# Side chains at the interface of a nanobody and an OmpR/PhoB-type protein

The nanobody covers a largely helical surface of an OmpR/PhoB-type domain-containing protein from Actinomycetes, where hydrophobic side chains lie among charged and polar ones.

Target sequence: MDGVPVERWRAGKARNLFQFLVLNRGHVVPRERLYEVLWPDSDTDRSTSLKVAAHALRQILGSCPGGTGVEIVYQDVGYLLRCAEICIDTEEFEAAVDAAREAERTGDTGAALAAHHRAISLYQGDFLNGETADWVDEQRQWTRAMVLRSLHHLRADAMLRDDPRAVVTWCRRILSVDPYQEEAYQNLLVVHGMLGELGQVRSWYDLCVQRLRDGLDVGPTGRTRQIRDLALTGRLRGRRASAPRPASPRRPAARGLQPLSLTA

Starting nanobody sequence: QLQLVESGGGLVQAGGSLRLSCTASGRSNYMGWFRQGPGKEREFVALIDLSDDIIYYADSVKGRFTISRDNAKNTLYLQMNSLKSEDTAVYYCAAGDGFFIWSPLYDYWGKGTRVTVSS

In silico complex, binder last:
Amino acid sequence: MDGVPVERWRAGKARNLFQFLVLNRGHVVPRERLYEVLWPDSDTDRSTSLKVAAHALRQILGSCPGGTGVEIVYQDVGYLLRCAEICIDTEEFEAAVDAAREAERTGDTGAALAAHHRAISLYQGDFLNGETADWVDEQRQWTRAMVLRSLHHLRADAMLRDDPRAVVTWCRRILSVDPYQEEAYQNLLVVHGMLGELGQVRSWYDLCVQRLRDGLDVGPTGRTRQIRDLALTGRLRGRRASAPRPASPRRPAARGLQPLSLTA
Amino acid sequence: QLQLVESGGGLVQAGGSLRLSCTASGRSNYMGWFRQGPGKEREFVALIDLSDDIIYYADSVKGRFTISRDNAKNTLYLQMNSLKSEDTAVYYCAAGDGFFIWSPLYDYWGKGTRVTVSS
Repeated sequence: MDGVPVERWRAGKARNLFQFLVLNRGHVVPRERLYEVLWPDSDTDRSTSLKVAAHALRQILGSCPGGTGVEIVYQDVGYLLRCAEICIDTEEFEAAVDAAREAERTGDTGAALAAHHRAISLYQGDFLNGETADWVDEQRQWTRAMVLRSLHHLRADAMLRDDPRAVVTWCRRILSVDPYQEEAYQNLLVVHGMLGELGQVRSWYDLCVQRLRDGLDVGPTGRTRQIRDLALTGRLRGRRASAPRPASPRRPAARGLQPLSLTA
Repeated sequence: QLQLVESGGGLVQAGGSLRLSCTASGRSNYMGWFRQGPGKEREFVALIDLSDDIIYYADSVKGRFTISRDNAKNTLYLQMNSLKSEDTAVYYCAAGDGFFIWSPLYDYWGKGTRVTVSS
């Protein structure tokens, strides 16, 4: 996060104001815009409510030890957030997403993969975790979708390069963002099956069953069961997707995820 | 139930070009091409992610083959340029909901179209 402890954001509207100003950092946000976003259905005096929220936010920012380098100012017709460090991370993530899409449009595979790597390195968790406002939910969904999209492309590249350890790494990262994504489990079963790592096949299948049941009250699809059976009966062992080719540049293994395979 | 119909195969001299077509009766997340040369297993050629138009190619065809599509006709094309004798194979259109480069995991297949590259 932006270096201010999250537990200090107790005033709901002050937190929402801060978060929306962070999203629009570097720009004056008009009062009317803030009224629409923060009090869309309210009959209350929105001018007074905004002033109260801004006052509460200033008190929170001022109470941080040593200062935060973050302040809000009223300028012209609205509020502006002044912050050097917060603005960099969000803008850099959006720029990496845009760069990836542009490189994909032009067919520049190397640039696209580099931009995907940058996007996932900038992702620090859900956008404004714990907040329930509709516009926050929309931004959170977009951010998660973009991170998952980048991870899917890194996984696809690893599969094409016949790098099964990189495939495992990216699938684990996908599951750290979306633990219900059944395709990632399917790819783990395939790769471990191809490597003859039957304990890993059983472990990942069991985890898939547990998470889908506990989180969504469903079982895995017939497709996932078919893949498990192919893997456990040795039908996937030794298979390759393409003819042998010169060594590809290695992808760094993602750090920070503990392989479940070590516990089998 | 998804049906896939390929066309465009034929005989061509090395260095020549062909365009394959695959018309689908419905939707899937991924569509693409596999091929099976004489005495070989079916191998990955190219794939498109239909949600965002990202295209993946096997190294052996990259730079020579190009996927395109016509959404109005629900048709995927494979433009094959600079053909080599190694490209001789039956080419199959495939579709499925997961990204796989190992052919037994795809759900839907066309009947195949033969491409022969003469030296």

Numbering is sequential along each chain and follows no antibody scheme. All structures and binding outcomes are predictions, untested by experiment. Each variant is built from and compared with the working design, the best one so far.

## Tyrosine in place of Leu105

What does an aromatic ring do at this position in the binder's CDR3 loop? It is predicted to be tolerated, and the working design keeps leucine. Both residues lie against target Val190 and form a backbone hydrogen bond to target Arg223, so the ring appears to add little.

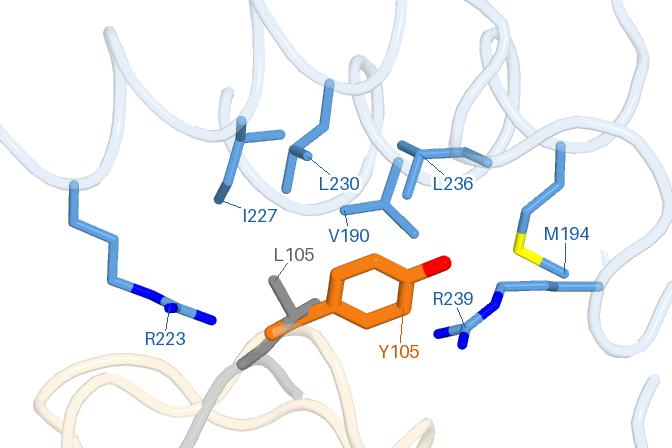
Tyrosine (orange) in place of Leu105 (gray), with target residues in blue, including Val190 and Arg223. Only one of the repeated predictions is pictured each time, with dashes for its possible hydrogen bonds; the text counts only contacts that most of the models share.

## Glutamate in place of Pro104, glycine in place of Leu105

How does CDR3 fare with an acid followed by glycine? This variant is predicted to bind more tightly and becomes the working design.

Proline has no consistent partner, whereas binder Glu104 forms a salt bridge with target Arg239, meets Leu236 and makes a backbone hydrogen bond to Arg223. Glycine gives up leucine's contacts, while the binder resettles and its Trp102 reaches target Val191. The charge pair plausibly helps, although the two mutations are not separated.

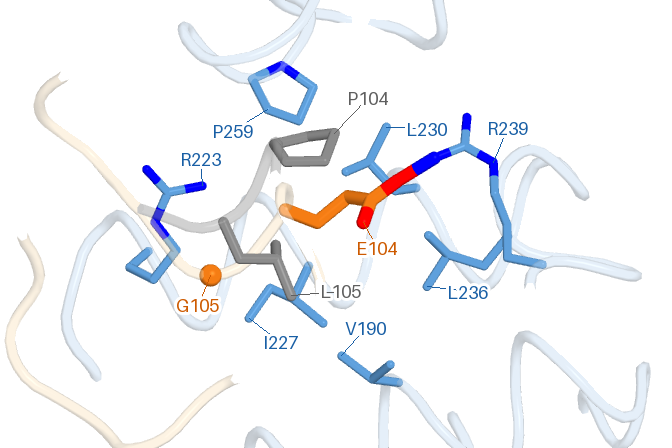
Glutamate in place of Pro104 and glycine in place of Leu105, with target Val190, Arg223, Leu236 and Arg239.

## Tyrosine in place of Ile54

What follows when this CDR2 residue becomes tyrosine? The mutation is predicted to be severely damaging and is dropped. Isoleucine rests against target His153, but with tyrosine the binder cannot be placed reliably. The ring may be too large for the site.

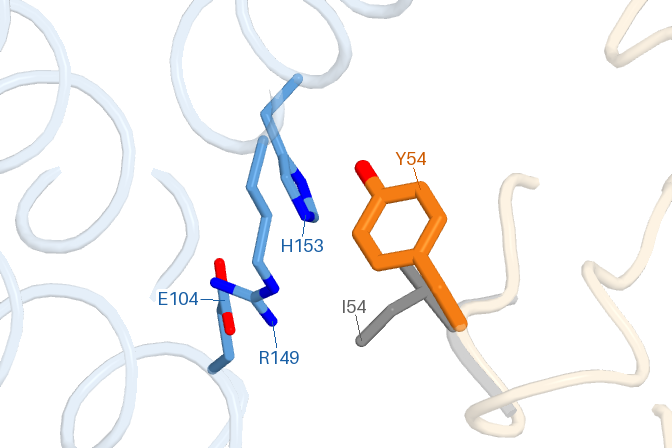
Tyrosine in place of Ile54, laid onto the earlier pose, with target Glu104, Arg149 and His153.

## Lysine in place of Phe100

How does a positive charge compare with this CDR3 ring? Lysine is predicted to weaken binding greatly, so phenylalanine stays. Packing against target Gln186 gives way to a hydrogen bond with the same residue, and the binder moves. That bond probably cannot repay the loss of a broad nonpolar surface.

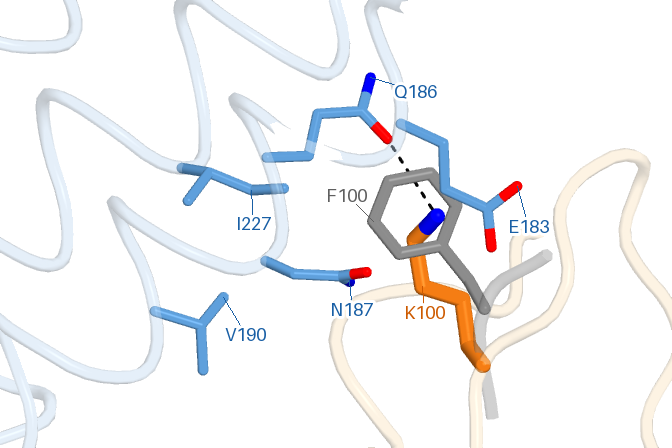
Lysine in place of Phe100, with target Gln186, Val190 and Ile227.

## Threonine in place of Ile54, tyrosine in place of Phe100

What if both positions carry a hydroxyl group? The modelled interface deteriorates sharply, and neither mutation is kept. Threonine only grazes target His153, where isoleucine sits snugly. Tyrosine retains contact with target Gln186, adds a hydrogen bond to it and reaches Asn187 in an altered pose. Added contacts evidently need not mean a better interface, and either mutation could be responsible.

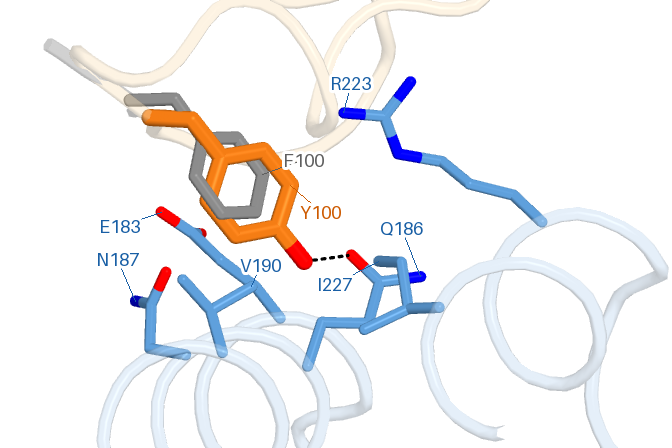
Tyrosine in place of Phe100, with target Gln186, Asn187 and Val190.

## Lysine in place of Gly98, isoleucine in place of Tyr106

What comes of adding a long side chain to CDR3 while removing a ring? The variant is predicted to bind more weakly and is set aside. Lysine leans on target Glu183, which glycine scarcely reaches, while binder residue 106 stays at the fringe of target Arg223. The binder shifts, but these contacts do not explain the loss.

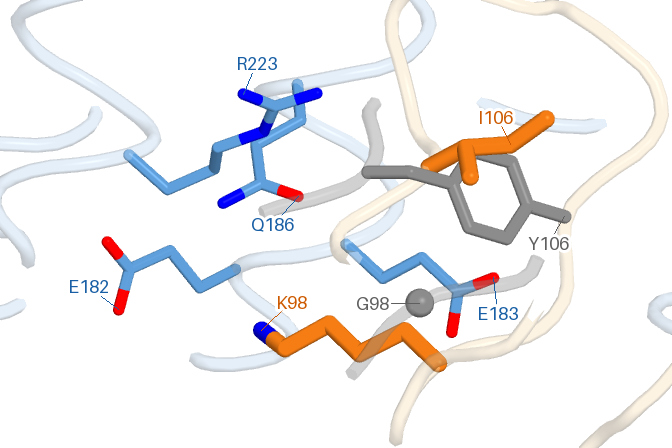
Lysine in place of Gly98 and isoleucine in place of Tyr106, with target Glu183 and Arg223.

## Isoleucine in place of Tyr106

What does the isoleucine do alone? It too is predicted to weaken binding, so Tyr106 remains. This mutation could therefore account for the preceding result without the lysine. Neither tyrosine nor isoleucine makes much contact with target Arg223, yet the pose changes, suggesting that tyrosine supports the shape of the loop.

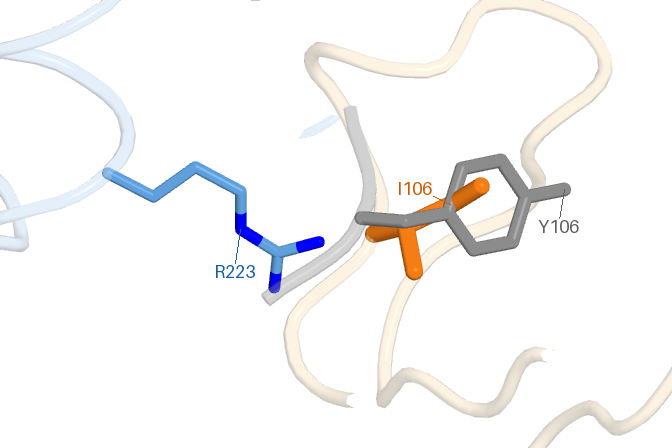
Isoleucine in place of Tyr106, with target Arg223.

## Leucine in place of Tyr56, arginine in place of Glu104

How does the binder respond to leucine at the edge of CDR2 and a charge reversal in CDR3? The pair is predicted to be highly damaging and is discarded. In the working design, Tyr56 covers target Ala156 and Leu160, and binder Glu104 pairs with target Arg239. The variant has no dependable pose. Repulsion between arginines and loss of the ring are both plausible causes.

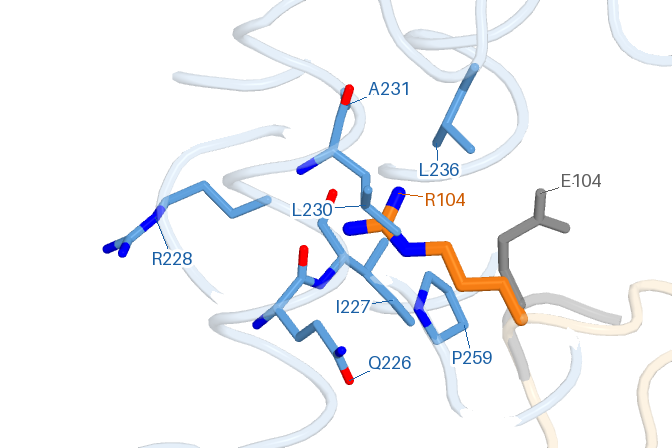
Arginine in place of binder Glu104, laid onto the earlier pose, with target Ile227, Leu230 and Leu236.

## Glutamine in place of Glu104

What happens when this binder residue keeps its shape but becomes neutral? The modelled interface deteriorates, and glutamate is retained. Glutamine preserves the backbone hydrogen bond to target Arg223 and touches Leu236 and Arg239, but cannot form the salt bridge. Although the binder also moves, this close comparison suggests that the negative charge itself contributes.

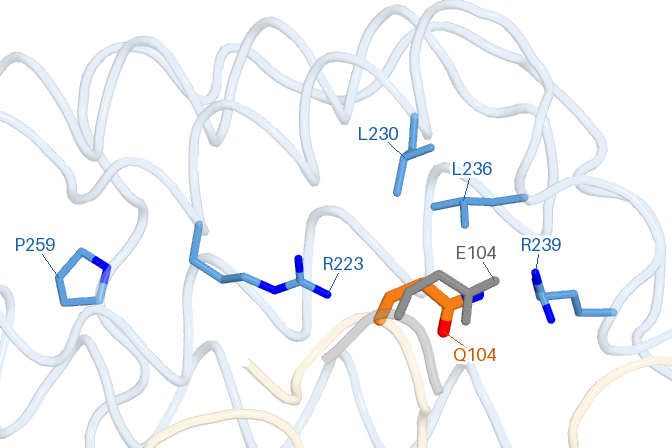
Glutamine in place of binder Glu104, with target Arg223, Leu236 and Arg239.

## Asparagine in place of Trp102

What is the effect of a small amide in the middle of CDR3? The variant is predicted to bind far more weakly, so tryptophan stays. Its indole spans a hydrophobic patch formed by target Met159, Val190, Val191, Met194 and Ala241. Asparagine is probably too short and polar to cover that patch, and no convincing arrangement of the complex emerges.

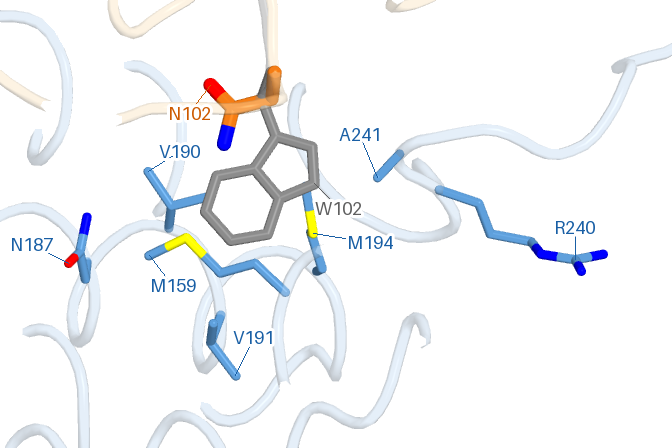
Asparagine in place of Trp102, laid onto the earlier pose, with target Met159, Val190, Val191 and Met194.

## Serine in place of Ile54

How does a small polar residue fare in CDR2? Serine is predicted to be advantageous and joins the working design. A hydrogen bond to target His153 replaces isoleucine's nonpolar contact. As the binder adjusts, its Tyr56 trades target Leu160 for His153, its Phe99 gains a backbone hydrogen bond to target Asn187, and its Phe100 reaches target Ile227.

A compact hydroxyl side chain seems to suit this site better than bulky tyrosine. Threonine makes no such bond, though it is seen only alongside another mutation.

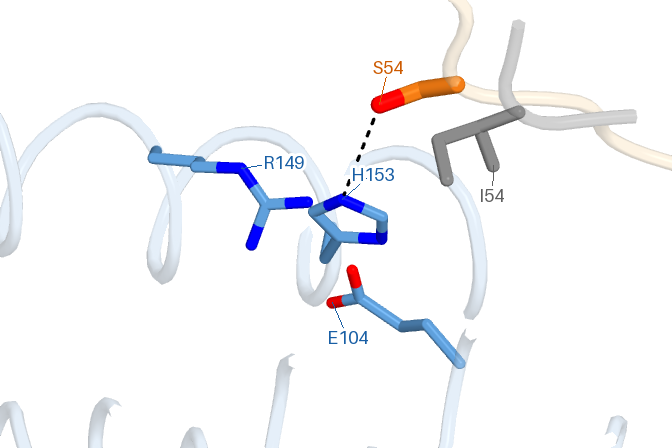
Serine in place of Ile54, with target Glu104, Arg149 and His153.

## Lysine in place of Phe99, serine in place of Asp107

What if CDR3 exchanges a ring for a base and an acid for a hydroxyl? These mutations are predicted to weaken binding severely, and neither is carried forward. Binder Phe99 lies across target Arg155, Ala156 and Met159, while binder Asp107 forms a salt bridge with target Arg223. Without them, the placement becomes uncertain. Lost packing, lost charge pairing or lysine's proximity to target Arg155 could each contribute.

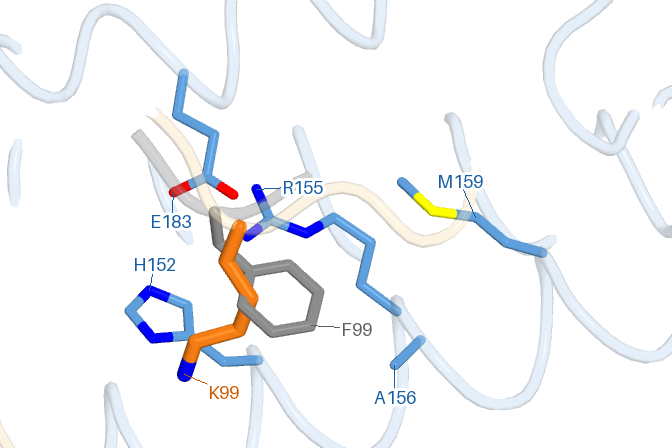
Lysine in place of Phe99, with target Arg155, Ala156 and Met159.

## Glutamate in place of Tyr56

What does an acid do at the edge of CDR2? It is predicted to be very damaging, and tyrosine is kept. The ring rests on target His153 and Ala156, whereas the glutamate variant finds no well-defined pose. A carboxylate probably replaces that flat surface poorly and is costly to remove from water.

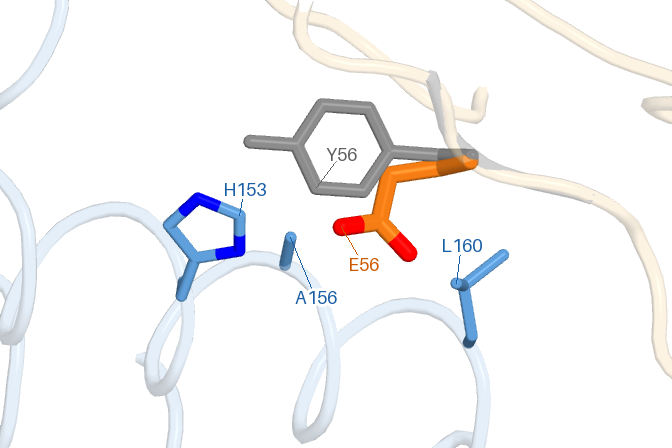
Glutamate in place of Tyr56, laid onto the earlier pose, with target His153, Ala156 and Leu160.

## Alanine in place of Gly98, leucine in place of Gly105

What results from giving both CDR3 glycines nonpolar side chains? The modelled interface improves greatly, and this becomes the working design.

Both glycines make only glancing contact. Alanine now sits against target Glu183, and leucine, the starting residue at 105, again meets target Val190 and makes a backbone hydrogen bond to Arg223. Binder Glu104 loses its own bond to that arginine but settles against target Arg239. Binder Phe100 gains contact with target Val190, and binder Asp52 nestles against target Arg149. Fuller packing and a stiffer loop may both help, and neither mutation can be credited alone.

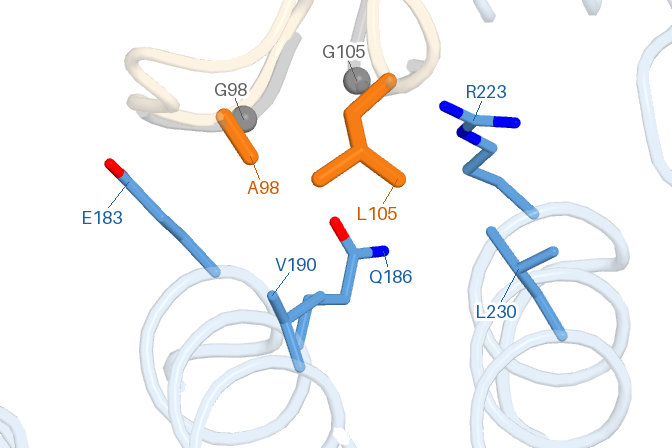
Alanine in place of Gly98 and leucine in place of Gly105, with the old binder laid onto the new pose beside target Glu183, Val190 and Arg223.

## Histidine in place of Phe99, tyrosine in place of Glu104

How do two polar rings fare in CDR3? The variant is predicted to bind much more weakly and is not adopted. Histidine loses phenylalanine's contacts with target Arg155, Ala156 and Met159, along with the backbone hydrogen bonds to Glu183 and Asn187. Tyrosine reaches target Leu236 and Pro246 and makes a backbone hydrogen bond to Arg223, but forfeits the Arg239 salt bridge. Binder Phe100 also slides from target Gln186 and Val190 toward Met159. Either mutation may drive the decline.

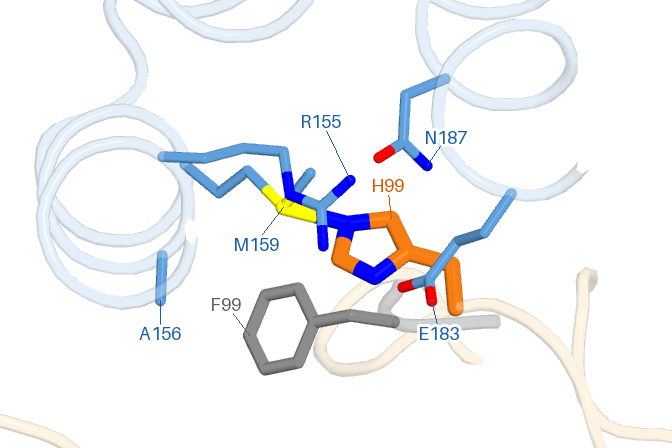
Histidine in place of Phe99, with target Arg155, Met159, Glu183 and Asn187.

## Valine in place of Ile101, glutamate in place of Asp107

What if one side chain loses a carbon and another gains one? The pair is predicted to be tolerated, leaving the working design unchanged. Valine holds target Met159 and Leu160 but loses Ala241. Glutamate touches target Arg223 without aspartate's salt bridge or its contacts with target Pro259 and Leu260. Those interactions may be dispensable, or the adjusted pose may compensate.

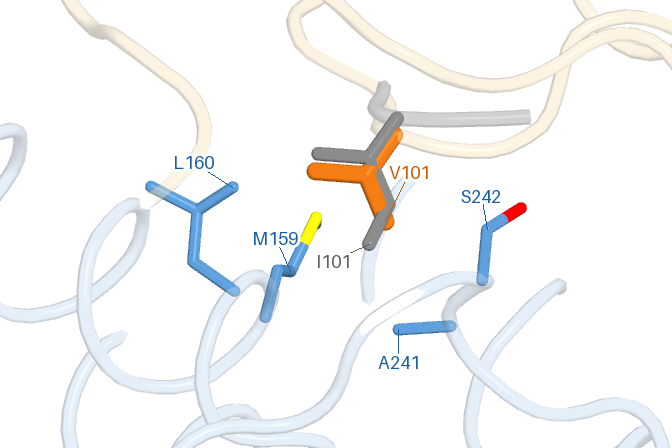
Valine in place of Ile101, with target Met159, Leu160 and Ala241.

## The final design and what the target favors

The best design has serine in place of Ile54, alanine in place of Gly98 and glutamate in place of Pro104, with leucine at 105 as at the start. It is predicted to bind far more tightly than the starting nanobody, and its interface is modelled with confidence.

Final sequence: QLQLVESGGGLVQAGGSLRLSCTASGRSNYMGWFRQGPGKEREFVALIDLSDDSIYYADSVKGRFTISRDNAKNTLYLQMNSLKSEDTAVYYCAAGDAFFIWSELYDYWGKGTRVTVSS

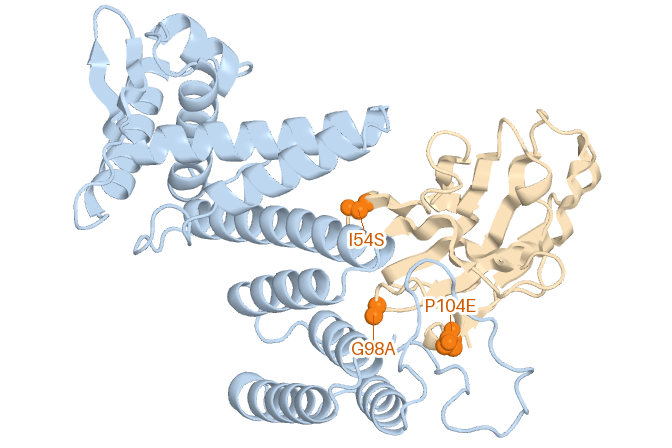
The whole final complex, with the target pale blue, the binder pale orange and side chains that differ from the start as orange spheres.

The predictions favor a hydrophobic CDR3 spread over the target's helices. Binder Trp102 covers target Met159, Val190 and Met194, supported by phenylalanines at binder positions 99 and 100. Positions 101 and 105 add nonpolar contact with some freedom of size, and alanine at 98 together with leucine at 105 is preferred to two glycines.

Around this core, the predictions favor serine at 54 and tyrosine at 56 beside target His153, and a negative charge at binder position 104 facing target Arg239. Binder Asp52 and Asp107 pair with target Arg149 and Arg223, respectively, although the first is never varied and the second appears replaceable.

The changes to avoid are polar replacements for the core aromatic residues, a bulky ring at 54, an acid at 56 and loss of the charge at 104. Binder Tyr106 is also worth keeping despite its minimal contact with the target.